# A helical minibinder against bacterial Smc

The target was the bacterial chromosome partition protein Smc, possibly just one domain of it. Smc proteins help organize and segregate chromosomes.

Target sequence: MADTPALTERQQRAIAQAAATKNALLEAQQHLQHALGLPQTGREQRWADRVARELEAARKALDAHKMEVRGPGGLYEELRFDAPWLIPRVDQLVAQMDRVERELADLATEIRHVQDGDLRGLHHIRHDAERALAMLRDLLAREGDLVYERFNEPAALD

The site consisted of a loop and the helices on either side, a surface rich in arginine and histidine. An 85-residue minibinder lay against it with two helices.

Starting binder sequence: SEMDKLKKELAEAKAISAAADKILDFLVDLSEAAMKLKDKGDKKLVTEILKVISELMQKVMQIFLSAYNKIQEIKKKMKKKKKDD

Predicted starting complex, target first:
Amino acid sequence: MADTPALTERQQRAIAQAAATKNALLEAQQHLQHALGLPQTGREQRWADRVARELEAARKALDAHKMEVRGPGGLYEELRFDAPWLIPRVDQLVAQMDRVERELADLATEIRHVQDGDLRGLHHIRHDAERALAMLRDLLAREGDLVYERFNEPAALD
Amino acid sequence: SEMDKLKKELAEAKAISAAADKILDFLVDLSEAAMKLKDKGDKKLVTEILKVISELMQKVMQIFLSAYNKIQEIKKKMKKKKKDD
């Protein structure tokens, strides 16, 4: 592995498919962040409806990325097979991804309360969302670093 | 009567609030369309468009909140007058 002059077709496919789902996820994250900044006061349930829609799209995009990279022939399987010394870092990515999923699910519950007219938790939602999105961006940056270090391939968005 | 005046003021405030609310819905829809355009195109130009839309939202939001708050004030006055009667 000290001299890896060419990627196999399987590795190229795994990297390309991971980049495609990562790009879709980053777009969904940007749409969610935009929705969070929309007019809220006096329109809380309408605001929550817009945020909920974008949050669901982001959750679906994260699930798609998860299924792609962790599934058969996926990026994480290729990294574990090709670079066993990176397994601890791949495991850290998996753990962080699961944590982001939980944070977004919790956020969906908070938003659902606002959709139902319960505004008691409203003042925490932006902070909770910012935390979850920061962890997502950090996850994707770390994933990109790992791909670059092993395959000398940039992620679609770093 | 004082109640009749309050009912007229309430109707006017509701009309302003409804119009401002409709404009905000249009601006929100427009901003969402711009976000989709940003995904596909000139990110710098679309960001400038989003800034203009955001400025319009802020101005319409001022009108909306003023009318919204007036509605709540008038409702409190009407509730108090019914108690006093």
């Amino acid at each position: 592995m000290a001299d890896t002059p060419a990627l196999t077709e399987r590795q190229q496919r795994a990297i390309a498919q991971a980049a495609a789902t990562k790009n879709a996820l980053l777009e969904a994250q940007q749409h969610l962040q935009h929705a969070l900044g929309l007019p809220q006061t006096g329109r809380e349930q309408r605001w929550a409806d817009r945020v909920a829609r974008e949050l669901e799209a982001a959750r679906k995009a994260l699930d798609a990325h998860k299924m792609e990279v962790r599934g058969p022939g996926g990026l994480y399987e290729e990294l574990r097979f090709d670079a066993p010394w990176l397994i601890p870092r791949v495991d850290q990515l998996v753990a962080q991804m699961d944590r982001v999923e939980r944070e977004l699910a919790d956020l969906a519950t908070e938003i659902r309360h606002v959709q139902d007219g319960d505004l008691r938790g409203l003042h925490h939602i932006r902070h909770d969302a910012e935390r979850a999105l920061a962890m997502l961006r950090d996850l994707l940056a770390r994933e990109g670093d790992l791909v670059y270090e092993r395959f000398n391939e940039p992620a679609a968005l770093d | 009567s004082e109640m009749d005046k309050l009912k007229k003021e309430l109707a006017e405030a509701k009309a302003i609030s409804a119009a401002a609310d409709k404009i905000l819905d249009f601006l929100v829809d427009l901003s969402e369309a711009a976000m989709k355009l940003k995904d596909k195109g000139d990110k710098k130009l679309v960001t400038e468009i989003l800034k203009v839309i955001s400025e319009l939202m802020q101005k319409v939001m001022q009108i909306f909140l003023s009318a919204y708050n007036k509605i709540q004030e008038i409702k409190k006055k009407m509730k108090k007058k019914k108690k006093d009667d």

On the target, the first helix presented E27, Q30, H31 and H34, the loop ran from L38 to R43, and the next helix presented R46, R50, R53 and E54. All structures and binding outcomes described here were computed, and none was measured.

A script chose the mutations, all of them in the binder. Each mutant was made from and compared with the template, the best design up to that point.

## The arginine patch and its surroundings

The first mutant combined L to H at position 24, in the binder's first helix, with L to F at position 65, in its second. The leucines had rested against target R43 and T41, respectively. Predicted binding was greatly reduced, and no reliable bound arrangement emerged. Histidine may have been too polar for the arginine's hydrocarbon stem, or phenylalanine too bulky for the loop.

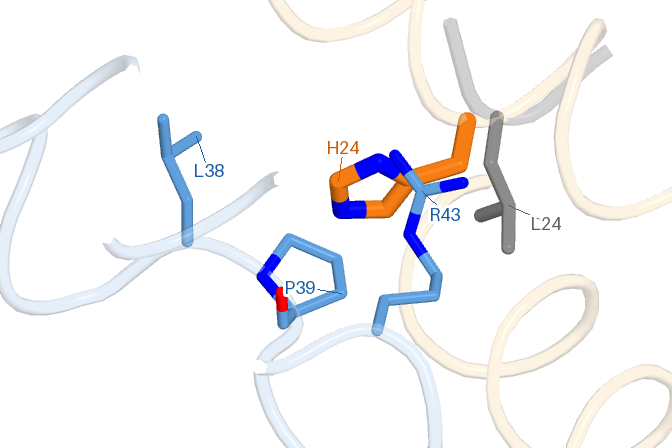
L to H at position 24, overlaid on the template's pose near target L38, P39 and R43, with the old side chain gray, the new one orange and target residues blue. These views use one predicted model apiece and draw its polar contacts as dashes; a bond that most other predictions lack is treated as absent in the text.

Next came D to W at position 21 with Y to S at position 68. The aspartate had formed salt bridges with target R43 and R46, and the tyrosine had lain against target G42. This mutant was predicted to bind far worse and could not be placed with confidence. Losing either the charge pairing or the ring's cover over the loop could have been responsible.

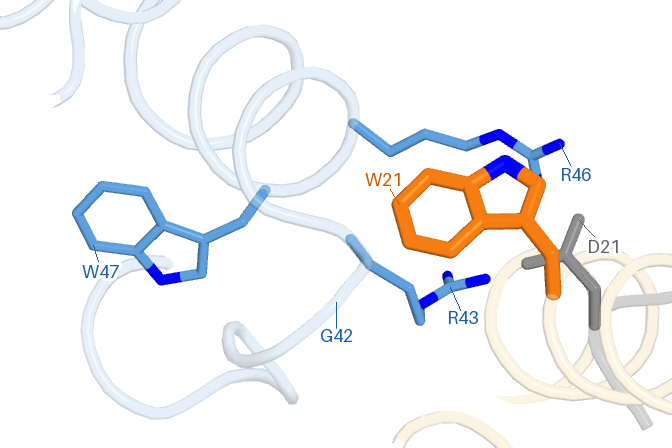
D to W at position 21, overlaid on the template's pose beside target G42, R43, R46 and W47.

D to I at position 25 was paired with M to V at position 35. Binder D25 had also bridged target R43 and R46, while M35 had nestled among target Q30, H31 and H34. The result was greatly inferior by the score, its docking uncertain. Isoleucine cannot balance a positive charge, and valine lacks methionine's reach, so either could have mattered.

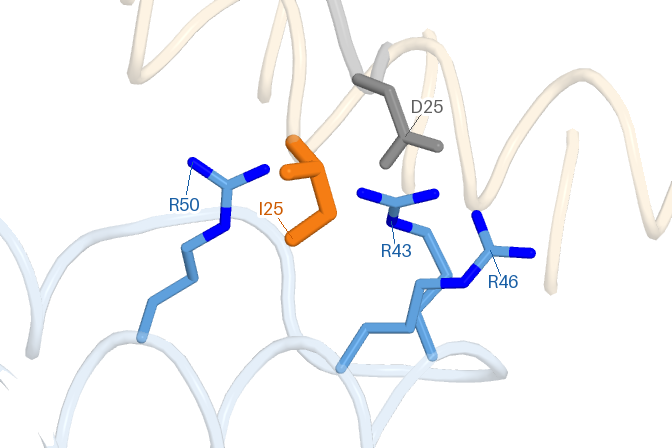
D to I at position 25, superimposed on the template's pose with target R43, R46 and R50.

Another mutant carried L to Q at position 24 and D to Q at position 25, replacing the leucine against target R43 and the aspartate paired with R43 and R46. Predicted binding was sharply reduced, again without a trustworthy pose. Neutral, polar glutamines probably could not replace the combination of nonpolar surface and negative charge.

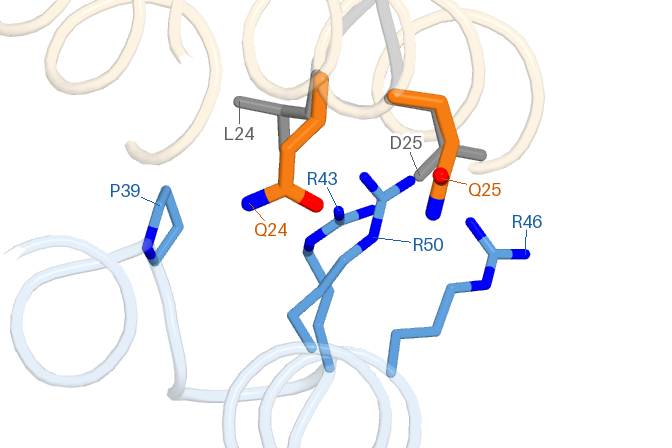
L to Q at position 24 and D to Q at position 25, overlaid on the template's pose near target P39, R43, R46 and R50.

## The histidine face and the loop

S to H at position 31 was tested with D to M at position 39. The serine had hydrogen-bonded to target H34. The aspartate had touched target E27 and H31, hydrogen-bonding to the histidine but lying close to the glutamate's like charge. The mutant was predicted to bind much worse, and no convincing complex was found. A ring may have crowded the serine's small space, though the loss at position 39 could also have contributed.

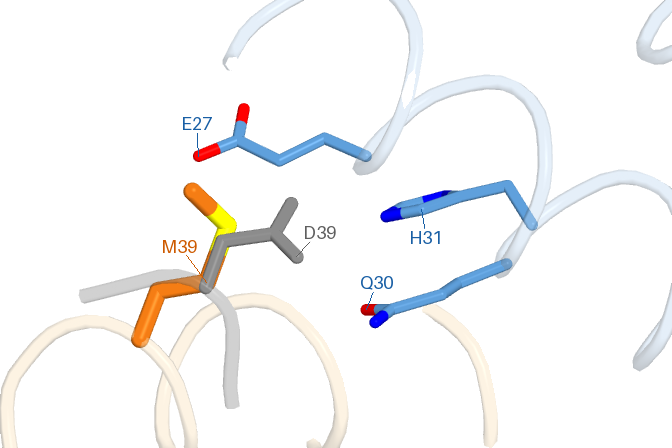
D to M at position 39, superimposed on the template's pose by target E27, Q30 and H31.

F to Y at position 64 altered a ring that lay on target G42 and R43. Predicted binding was essentially unchanged. Tyrosine kept those contacts and added a hydrogen bond to the G42 backbone, which may merely have replaced a bond to water. The starting design remained the template.

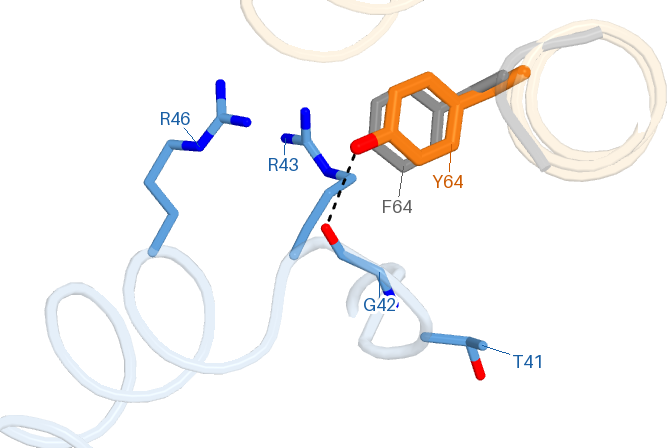
F to Y at position 64, with target T41, G42, R43 and R46.

E to F at position 32 removed a glutamate that leaned on target R50 and formed salt bridges with R50 and R53, but sat near the negative E54. The mutant was predicted to bind about as well as the template. Its ring touched target H31, H34, A35, L38, R50 and E54, and binder S31 settled against H34, while binder D39 and M57 lost packing on target H31 and P39, respectively. New packing and relief of repulsion apparently offset the losses.

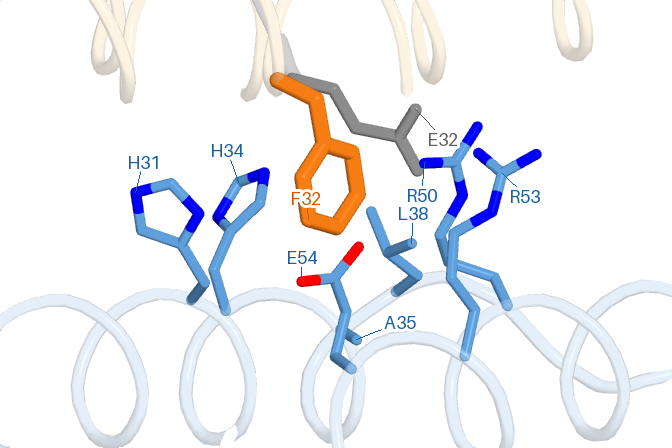
E to F at position 32, among target H31, H34, A35, L38, R50, R53 and E54.

A to P at position 19 came with D to K at position 39. The alanine had made no lasting target contact, and the aspartate was the one beside target E27 and H31. Predicted binding was improved, and the template took on both mutations. Neither new residue touched the target consistently in this model. Removing repulsion with E27 was a plausible cause, but proline can bend a helix, and the two effects were not separated.

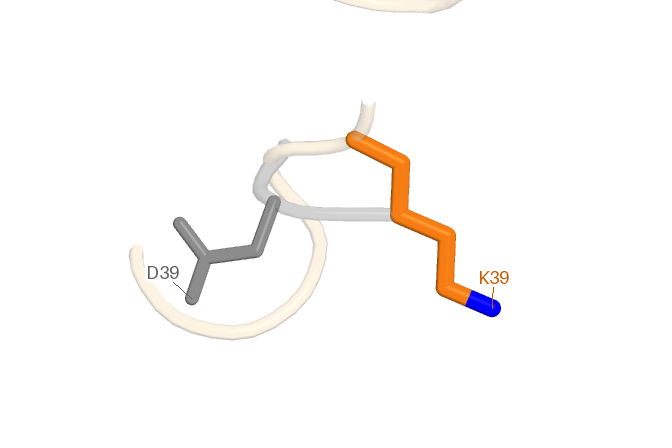
D to K at position 39, with the old binder overlaid on the new pose and no target residue near enough to draw.

M to Y at position 61 replaced a second-helix methionine that rested on target P39 and T41. This mutant was superior by the score and became the template. Tyrosine still lay against P39 and now hydrogen-bonded to the T41 backbone. Aromatic rings pack well on proline, and that fit, together with the new bond, probably explained the gain.

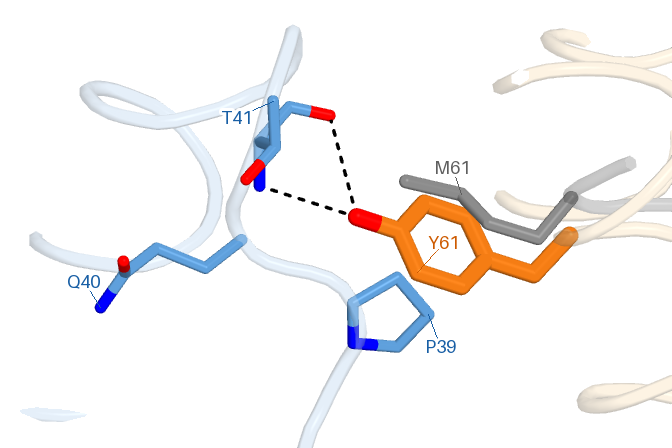
M to Y at position 61, beside target P39, Q40 and T41.

On this template, A to N at position 18, which had no regular target contact, accompanied E to F at position 32, the partner of target R50 and R53. Predicted binding stayed about level. Asparagine found no partner, while phenylalanine touched target H31, H34, A35, R50 and E54. Binder S31 gained packing on target H34, but binder V28 lost it on R50 and Y68 on T41, suggesting another even exchange.

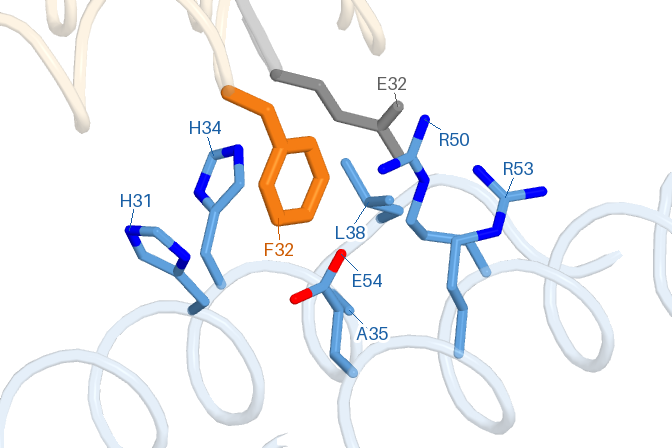
E to F at position 32, surrounded by target H31, H34, A35, L38, R50, R53 and E54.

## The charged contacts and the margins

D to Y at position 21 was made alone. In the template, this aspartate bridged target R43 and R46 and made a backbone hydrogen bond with R43. The mutant was predicted to bind far worse. Tyrosine merely rested on R43, and binder Y68 left target T41. A new salt bridge from binder D25 to target R50 did not compensate. Here the loss traced to position 21 itself, most likely to its missing carboxylate.

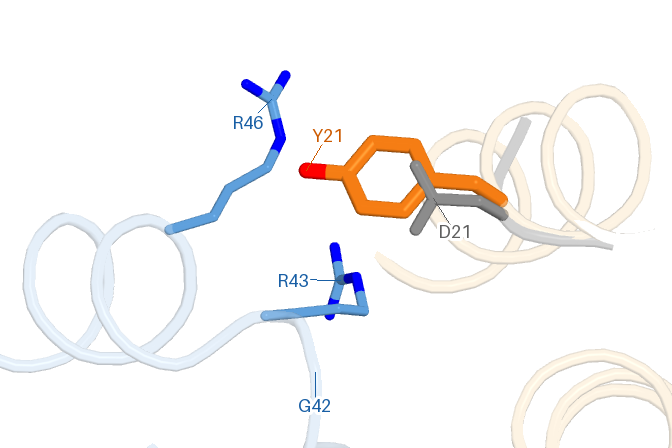
D to Y at position 21, with target G42, R43 and R46.

K to D at position 22 reversed the charge of a neighbor with no persistent target contact. Predicted binding was practically unchanged. The aspartate also went unpartnered, and binder Y68 lost its touch on target T41. Extra negative charge seemed of little use unless it reached the arginines.

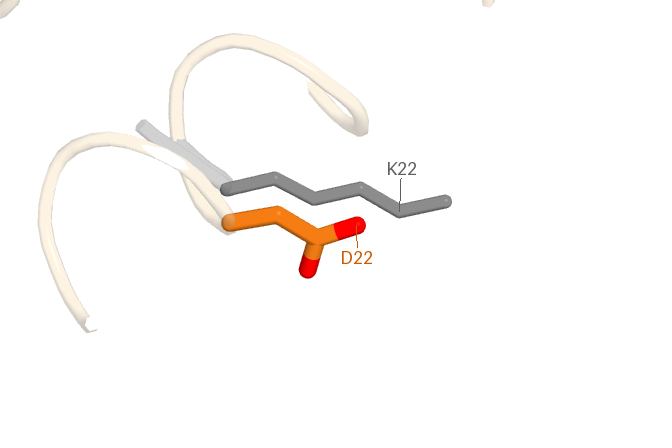
K to D at position 22, with no target residue close enough to show.

E to F at position 32 was then made by itself on this template, again giving up salt bridges to target R50 and R53. The score was about the same. The ring met target H31, H34, A35, R50 and E54, binder S31 packed against H34, and binder Y68 slipped off T41. The pocket seemed to accept ionic and aromatic contacts about equally.

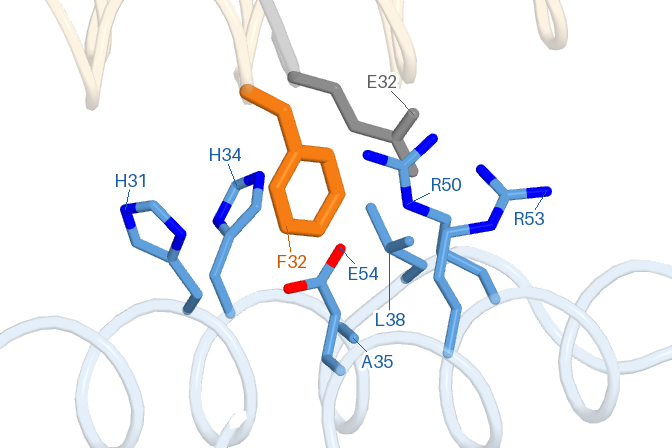
E to F at position 32, shown with target H31, H34, A35, L38, R50, R53 and E54.

A to N at position 18, also alone, changed a residue lying clear of the target. Predicted binding hardly moved, as suited an asparagine that likewise made no stable contact. Binder Y68 again lost target T41, a contact that appeared dispensable.

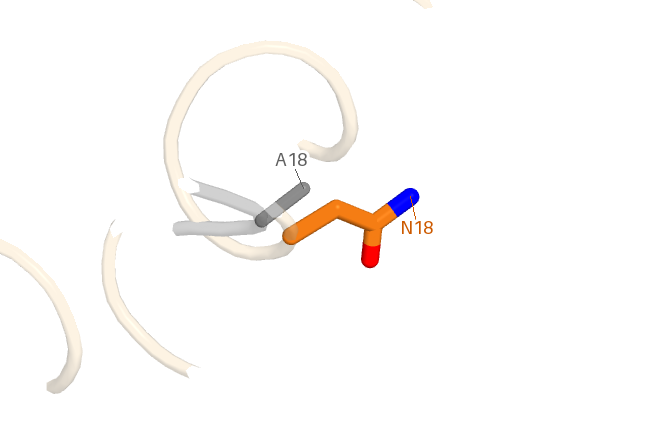
A to N at position 18, where no target residue is near enough to appear.

D to E at position 21 was joined by K to Y at position 36. The aspartate had held target R43 and R46, while the lysine had only grazed target H31. Predicted binding was reduced. Glutamate kept the salt bridges but not the backbone hydrogen bond, tyrosine packed on H31, and binder Y68 left target T41. The longer acid may have fitted less precisely, although the tyrosine could have been at fault.

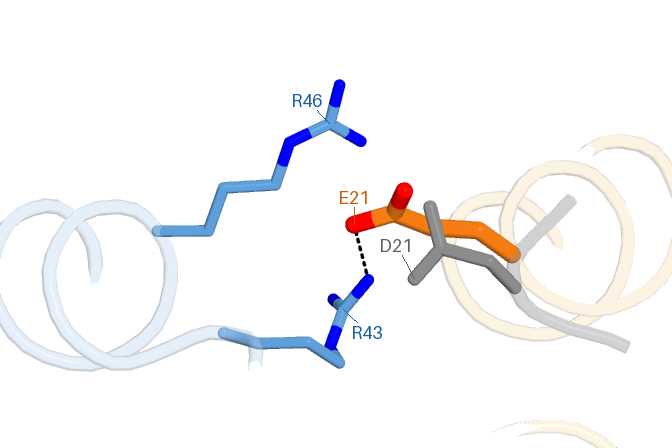
D to E at position 21, facing target R43 and R46.

In the second helix, K to Y at position 43 was combined with M to F at position 57. The lysine had no regular partner, and the methionine had spanned target L38 and P39. The mutant was inferior by the score. Tyrosine stayed clear of the target, and phenylalanine retained only P39. Binder D25 gained packing on target R46, while binder E32 lost it on R50. A rigid ring may have followed the loop less well than methionine, but neither mutation was tested alone.

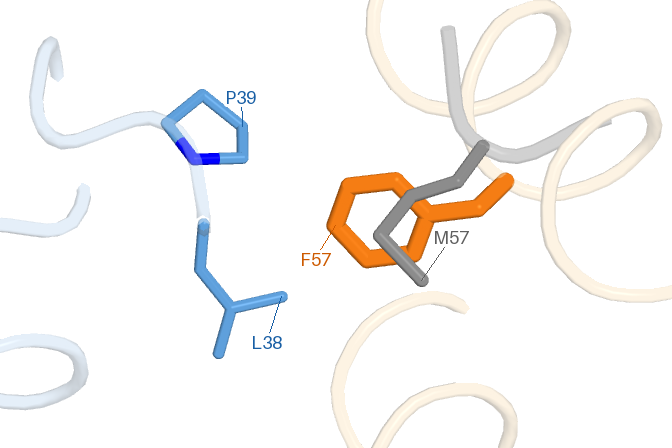
M to F at position 57, next to target L38 and P39.

D to Y at position 25 came with K to T at position 36, replacing the acid paired with target R43 and R46 and the lysine that brushed H31. This mutant was predicted to bind much worse. Tyrosine scarcely reached the arginines, and threonine only skimmed H31. Binder D21 lost its backbone hydrogen bond with R43, and Y68 its contact with T41. The lost salt bridges were the likelier cause, consistent with the other mutants lacking D25, though each carried a second mutation.

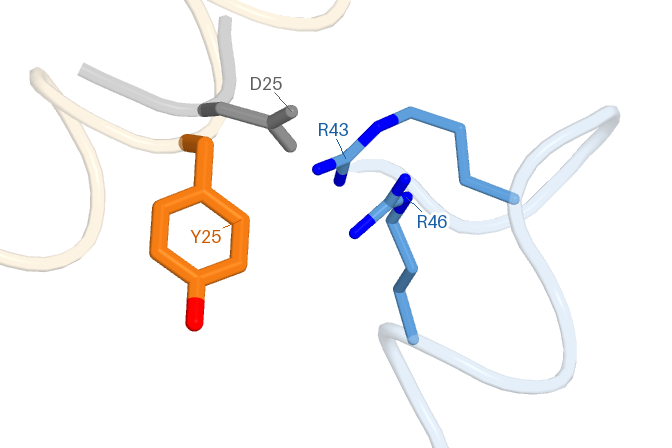
D to Y at position 25, beside target R43 and R46.

K to R at position 36 kept a positive charge on the residue that just brushed target H31. Predicted binding was effectively unchanged. Arginine made the same glancing contact, suggesting that it added nothing the target could use.

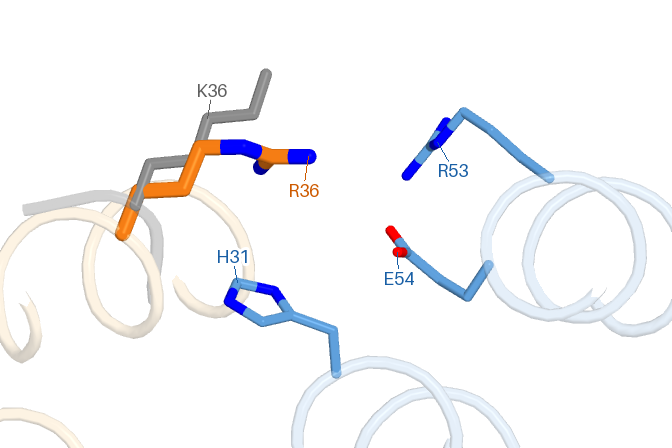
K to R at position 36, with target H31, R53 and E54.

## The interface as a whole

The best design carried A to P at position 19, D to K at position 39 and M to Y at position 61, and was predicted to bind better than the start.

Final binder sequence: SEMDKLKKELAEAKAISAPADKILDFLVDLSEAAMKLKKKGDKKLVTEILKVISELMQKVYQIFLSAYNKIQEIKKKMKKKKKDD

Its interface was modelled with confidence. Here binder K39 formed a salt bridge with target E27, a contact not consistently seen when the lysine first appeared.

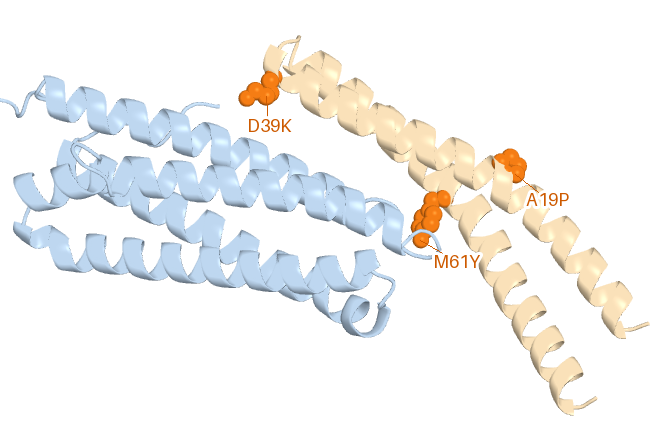
The final complex, with the target pale blue, the binder pale orange and side chains that differ from the start as orange spheres.

The predictions favored aspartates at binder positions 21 and 25, facing target R43 and R46, with the firmest evidence for position 21. Binder D29 paired with target R50, and V28 lay on L38 and R50, though neither was varied. Position 32 accepted glutamate or phenylalanine. Near target E27, the preferred design had lysine rather than aspartate at position 39, alongside proline at 19.

Along the loop, the predictions favored tyrosine at binder position 61 and accepted either phenylalanine or tyrosine at 64. Binder L24, M57, L65 and Y68 completed the packing there, while small S31 and flexible M35 met the histidine face. These seemed worth keeping, although they were only changed in pairs. The changes to avoid were chiefly those that removed an acid from R43 and R46, while lone mutations at the marginal positions 18, 22 and 36 brought no predicted gain.